Mutating a minibinder against a DinB family protein

The target, a DinB family protein from Flavobacteriia, has this sequence: MHKIFETLRFNRRTYLDFLDQYSLKQLNNIPQNFNNSMIWNIIHTVVTEQLLIYDLSGLPMKIDEEYISRFRKGTKPEKDVTAEEVLYIKNNMMKLIDMTEEDYKSGIFKNYTPYLSSTDISLNTVDEALKFNLFHEGIHLGVILSIKKLV

The starting design, a 63-residue minibinder, has this one: NFKDNIFALAMLQQLYARIEMADSEEERQALYDEFEDLAKENGIDDVKEVYDYLKEQVEKGDV

Co-folded model of the target and the binder:
Amino acid sequence: MHKIFETLRFNRRTYLDFLDQYSLKQLNNIPQNFNNSMIWNIIHTVVTEQLLIYDLSGLPMKIDEEYISRFRKGTKPEKDVTAEEVLYIKNNMMKLIDMTEEDYKSGIFKNYTPYLSSTDISLNTVDEALKFNLFHEGIHLGVILSIKKLV
Amino acid sequence: NFKDNIFALAMLQQLYARIEMADSEEERQALYDEFEDLAKENGIDDVKEVYDYLKEQVEKGDV
């Protein structure tokens, strides 16, 4: 499990670098043939980690509910993400992983709601969810790499 | 089925992303060799199949 968290933090640092490297206008850009933006994909991974790990464990999520409703699976950008919202994500992105690792080690993830992903992968435990979350964040890193070439 | 090994799949996805970010052919080849080794270590015999699956998930982006 240490390797999962180590790799997840590496991925999150890559996201932080993109937030510093690209302008707010570039981060919000939706290229032709895409349905979303670099910033949507980044925030989507942050909220999805909370949904997969905390919500499906029957525990309160640690991110403001407005981000959950606006960026969860099935949403798309309807208005630009503001500089203030980007700062909120930057300030919380790594901290949320630190909290998840701490909570995992403390043993609070007792029960898991069985979930079948859209990629046809069954999740029955938080251990499986943590592994899947890393896979999921890697998919969205790939999407971000494709978008960034066009912004 | 490689989908039954979620850990291997997650680590292979990370390597896939690093292959796509590689700045030189030497780096890209070294990362692909690592990808192939990890796949085989985890009982995945058809490396091309899993690579193409990961590429498809990125191209779809529907998760």

The site is mostly helical. It includes the target's Ile4, Thr7 and Asn11, a stretch from Glu128 to Leu145, and the nearby Thr119 and Ile121. The binder meets it with helix 1, helix 3 and its terminal Val63. All structures and effects here come from computation, and none is measured. Every mutation is in the binder and is made on the running best, initially the starting design.

We begin with Met21→Ser and Tyr53→Arg. Met21, in helix 1, rests against the target's Leu145, and Tyr53, in helix 3, against its Phe135. What this variant is predicted to do to binding is reduce it sharply. Ser21 still reaches Leu145, but Arg53 finds no stable partner, and the binder's Gln13 loses a hydrogen bond to the target. Both mutations put polar groups beside nonpolar ones, so either could be responsible.

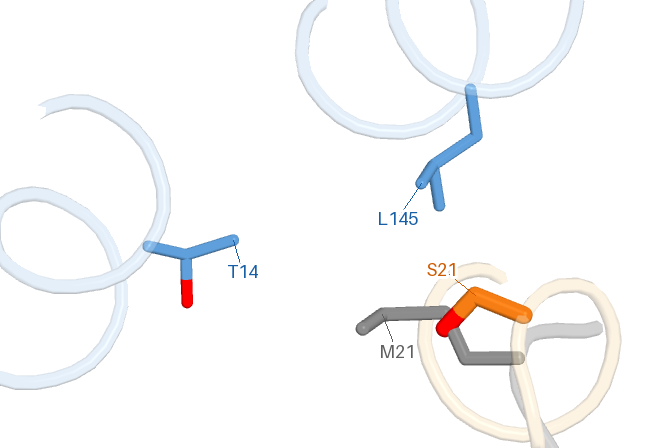
Met21→Ser near the target's Thr14 and Leu145, with the old side chain gray, the new one orange and target residues blue. Throughout, dashed lines are the polar contacts of just the one model drawn; a bond that most other predictions lack is treated as absent in the text.

The next variant combines Gln13→Leu and Gln57→Leu. Gln13, in helix 1, lies against the target's Phe135, Gly138 and Ile139 and hydrogen-bonds to the Gly138 backbone, while Gln57, in helix 3, touches Ile139. In the model, this variant behaves as a compromised binder. Leu13 keeps the same neighbors without the hydrogen bond, and Leu57 adds Phe135. A branched leucine may fit this surface poorly, though the two positions cannot be separated here.

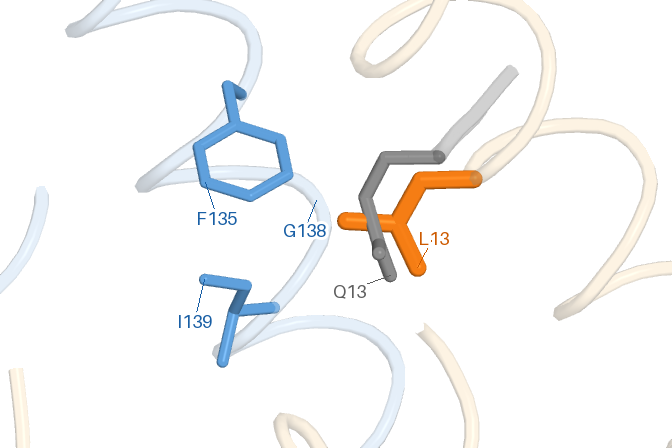
Gln13→Leu beside the target's Phe135, Gly138 and Ile139.

Ala17→Val enlarges a helix 1 residue that touches the target's Leu141. By the predictions, it appears to boost binding, and it becomes the running best. Val17 has the same partner, and its two extra methyl groups probably fill the space there more completely. The binder's Gln14 also gains a hydrogen bond to the target's Asn11.

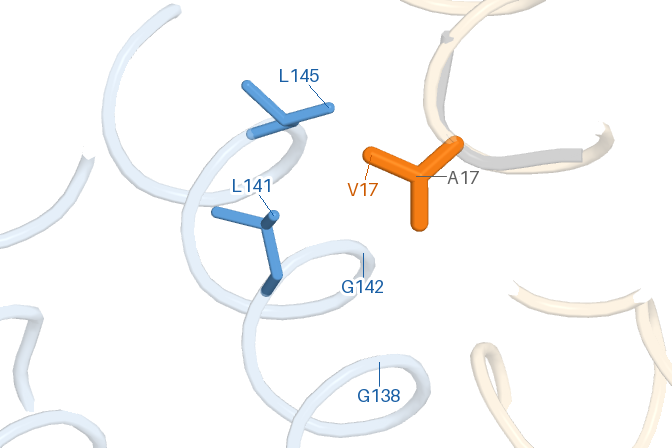
Ala17→Val among the target's Gly138, Leu141, Gly142 and Leu145.

Now Tyr53→Arg comes alone, replacing the ring that lies against the target's Phe135. It may render the binder far less potent, according to the model. Arg53 again makes no lasting contact. The binder's Leu54 also leaves Phe135, and Val63 loses a backbone hydrogen bond to the target's His44. The tyrosine may therefore help seat this end of the binder.

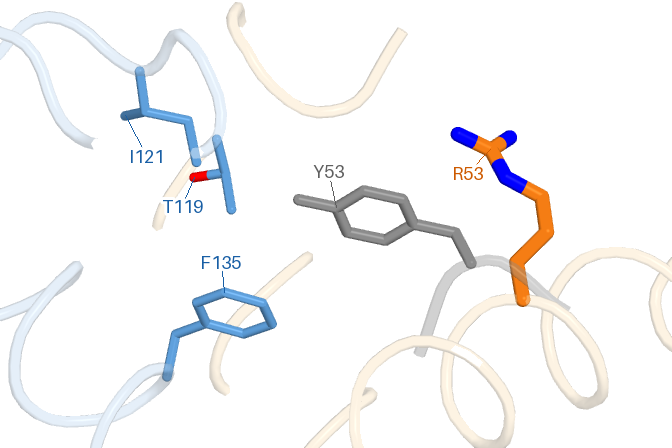
Tyr53→Arg near the target's Thr119, Ile121 and Phe135.

Gln13→Met and Gln57→Met return to the two glutamines that meet at the target's Ile139. What this pair is expected to do to binding is improve it, and it joins Val17 in the running best. Met13 covers Phe135, Gly138 and Ile139 without the hydrogen bond, and Met57 touches Thr119 as well as Ile139. Methionine is unbranched like glutamine but nonpolar, so it plausibly follows the hydrophobic surface more closely than leucine can. The credit belongs to the pair.

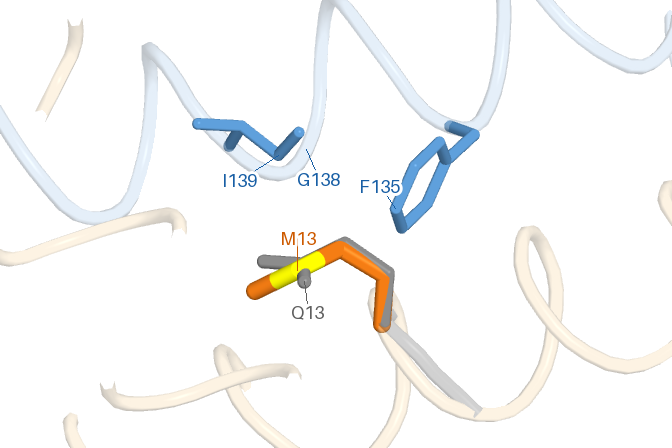
Gln13→Met beside the target's Phe135, Gly138 and Ile139.

Met13→Leu changes just one of those methionines, the one over the target's Phe135, Gly138 and Ile139. This variant behaves as a severely compromised binder in the prediction. Leu13 touches the same three residues, while the binder's Val58 loses the target's Val143. Since both side chains are nonpolar and similar in size, shape is the likely cause: a fork may sit badly over the glycine.

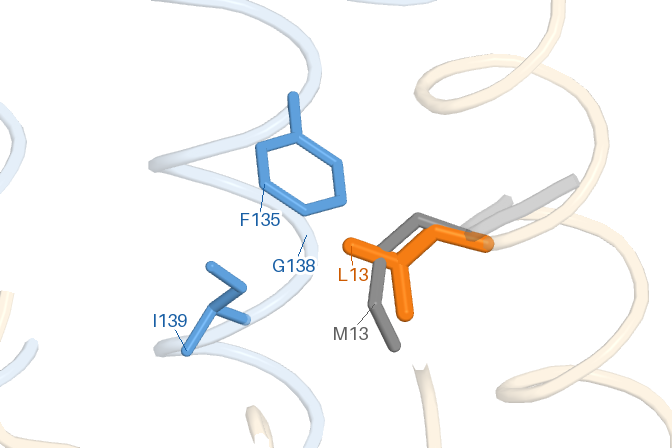
Met13→Leu beside the target's Phe135, Gly138 and Ile139.

Leu9→Phe places an aromatic ring in helix 1, where leucine contacts the target's Phe135. As computed, it appears to compromise binding. Phe9 keeps that contact and the binder's Phe2 and Met57 gain others, but Ile6 loses the target's Glu128 and Val63 loses its packing with His136. Perhaps the ring displaces its neighbors; added contacts need not mean a better fit.

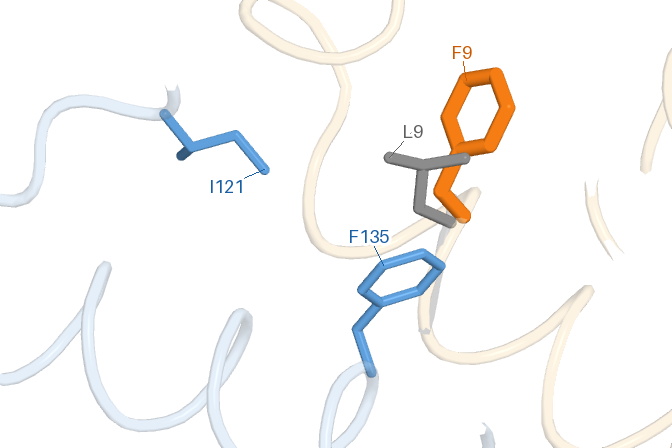
Leu9→Phe near the target's Ile121 and Phe135.

Ile6→Phe alters a helix 1 residue nestled among the target's Ile121, Glu128, Lys131 and Phe132. The model suggests it may render the binder much less potent. Phe6 retains only Ile121 and Lys131, and helix 3 loses contacts too. This recess seems to match isoleucine better than a broad, rigid ring.

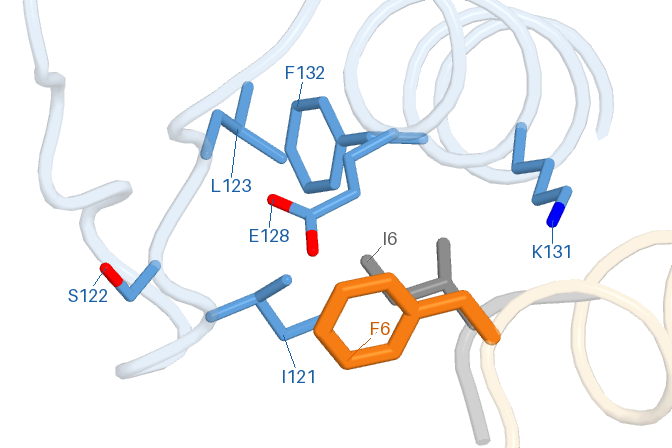
Ile6→Phe among the target's Ile121, Ser122, Leu123, Glu128, Lys131 and Phe132.

Phe7→Tyr adds a hydroxyl to the neighboring ring, which leans on the target's Ile4 and Lys131. What it does to predicted binding is essentially nothing, so Phe7 stays. Tyr7 has the same partners, and its hydroxyl presumably finds room without contributing.

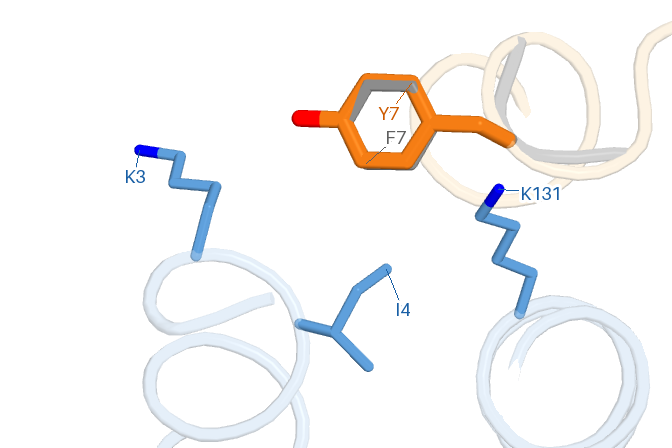
Phe7→Tyr near the target's Lys3, Ile4 and Lys131.

Glu20→Lys reverses a charge in helix 1, at a residue that only grazes the target's Leu145 and Lys149. In the model, this variant behaves as a binder equivalent to the running best, which is retained. Lys20 just brushes Leu145. Any attraction between the glutamate and Lys149 seems to count for little.

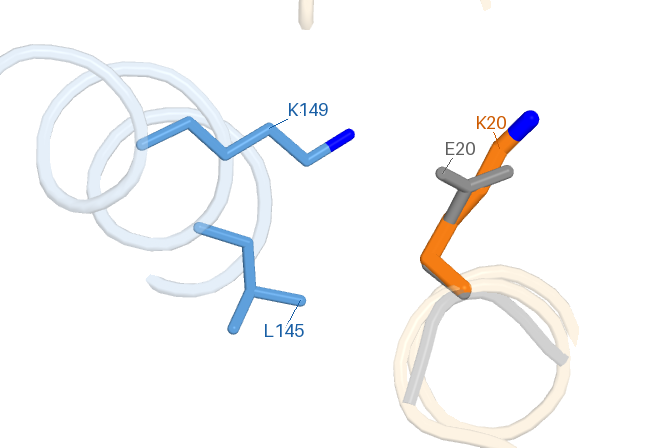
Glu20→Lys near the target's Leu145 and Lys149.

Ile6→Thr comes together with Tyr53→Arg. Ile6 fills the recess by the target's Ile121 and Phe132, whereas Tyr53 by now only skims Thr119 and Phe135. By the predictions, the pair appears to compromise binding. The smaller, more polar Thr6 keeps only Lys131 and Phe132, and Arg53 has no steady partner. A new salt bridge from the binder's Lys3 to the target's Asp120 does not make up the difference. Since Arg53 is unfavorable alone, the effect of threonine remains uncertain.

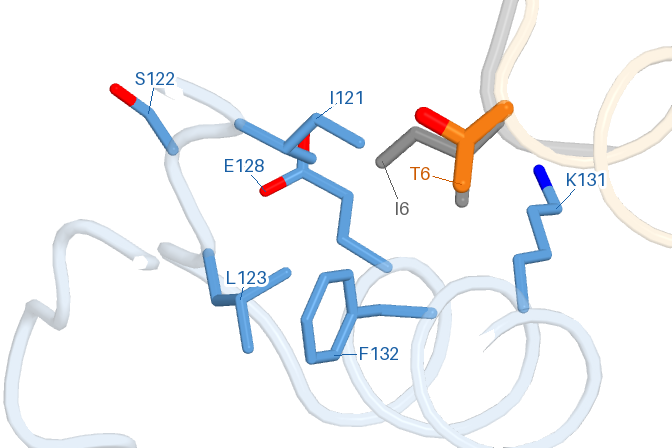
Ile6→Thr among the target's Ile121, Ser122, Leu123, Glu128, Lys131 and Phe132.

Glu20→Ala trims the side chain that skirts the target's Leu145 and Lys149. It may leave the binder about equally potent, as modelled, and is not carried forward. Ala20 has only a glancing contact with Leu145. Similar results for acidic, basic and small residues suggest a position at the rim of the interface.

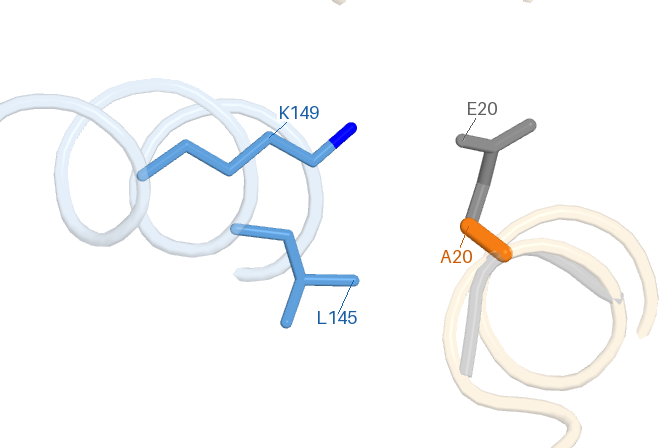
Glu20→Ala near the target's Leu145 and Lys149.

Ala10→Asn and Met21→Leu both fall in helix 1, where Ala10 sits against the target's Leu134 and Phe135, and Met21 against Leu145. What this variant is predicted to do to binding is reduce it greatly. The binder shifts on the target. Asn10 trades Phe135 for Thr7 and hydrogen-bonds to the Leu134 backbone, Leu21 moves to Val143 and Ser146, and Ile6 loses most of its original partners. Crowding at position 10 could explain the shift, but neither mutation is tested alone.

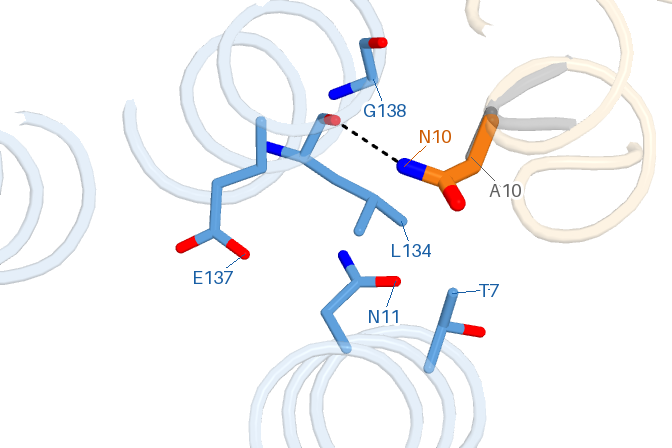
Ala10→Asn near the target's Thr7, Asn11, Leu134, Glu137 and Gly138, with the old binder laid onto the new pose.

Phe7→Ile is paired with Gln14→Val. Phe7 lies on the target's Ile4 and Lys131, while Gln14, also in helix 1, touches Thr7 and hydrogen-bonds to Asn11. The modelled variant behaves as a much weaker binder. The packing partners persist, but valine cannot make the hydrogen bond. That loss, the missing ring, or two more beta-branched residues in one helix could each contribute.

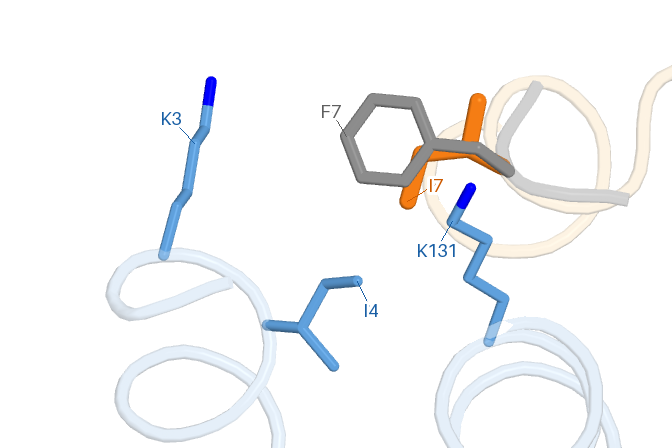
Phe7→Ile near the target's Lys3, Ile4 and Lys131.

Tyr53→Asn puts a short amide where the ring lightly touches the target's Thr119 and Phe135. As computed, it appears to compromise binding. Asn53 holds no steady contact, the binder's Leu54 loses Phe135, and Met57 loses Ile139. With neutral asparagine disfavored as well as arginine, the ring probably matters by supporting its helix 3 neighbors.

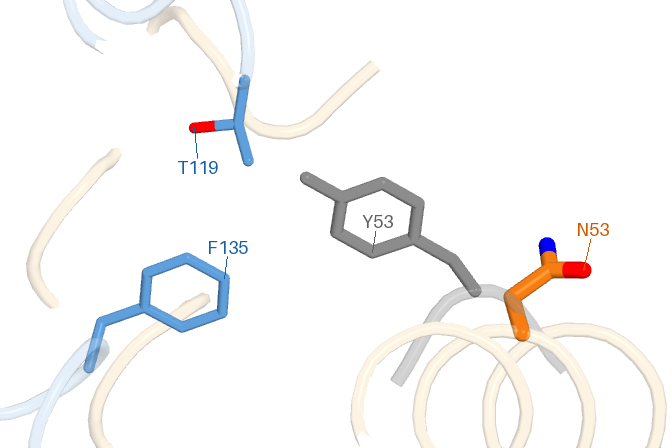
Tyr53→Asn near the target's Thr119 and Phe135.

Val17→Ala and Val58→Asp replace the valine against the target's Leu141 and the helix 3 valine against its Gly142 and Val143. Together they may render the binder far less potent, in the prediction. Ala17 still touches Leu141, and Asp58 touches Gly142 and hydrogen-bonds to the Val143 backbone. Alanine undoes an earlier gain, and partly burying a carboxylate is probably costly too, though its share is not isolated.

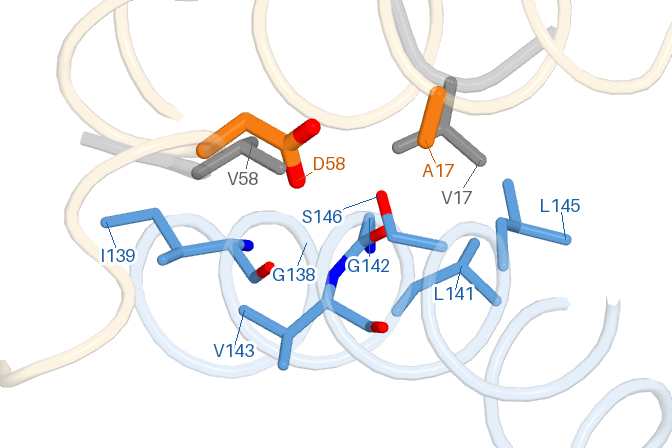
Val58→Asp and Val17→Ala near the target's Gly138, Ile139, Leu141, Gly142, Val143, Leu145 and Ser146.

The best design overall carries Gln13→Met, Ala17→Val and Gln57→Met. It is predicted to bind better than the start, with a confidently modelled interface, and its sequence is: NFKDNIFALAMLMQLYVRIEMADSEEERQALYDEFEDLAKENGIDDVKEVYDYLKEMVEKGDV

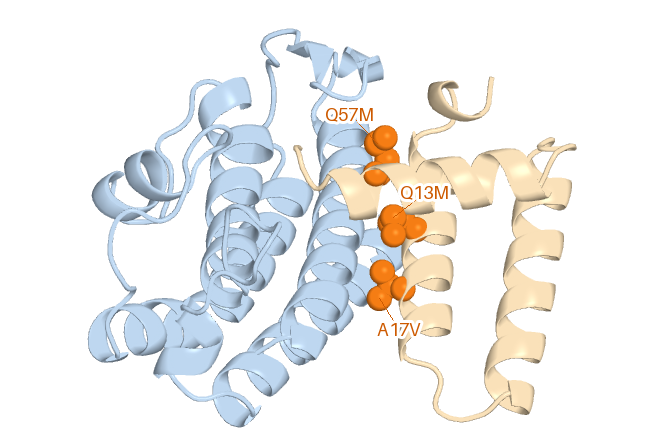
The final complex, with the target pale blue, the binder pale orange and the side chains that differ from the start as orange spheres.

For this target, the predictions favor closely fitted nonpolar side chains along the surface from Phe135 to Leu145. In the binder, that means flexible methionines at 13 and 57 around the target's Ile139, and valine at 17 against Leu141. They favor keeping Ile6 in its recess, Leu9 against Phe135, and Tyr53 beside the helix 3 contacts. Evidence for Ala10, Gln14, Met21 and Val58 comes only from paired mutations, but points toward keeping them. Val63, never mutated, supplies backbone hydrogen bonds to the target's His44, His136 and His140.

Position 7 accepts either phenylalanine or tyrosine, and position 20 tolerates all three residues tried. The predictions disfavor leucine at 13, phenylalanine at 6 or 9, and arginine or asparagine at 53. On this surface, shape appears to matter as much as hydrophobicity.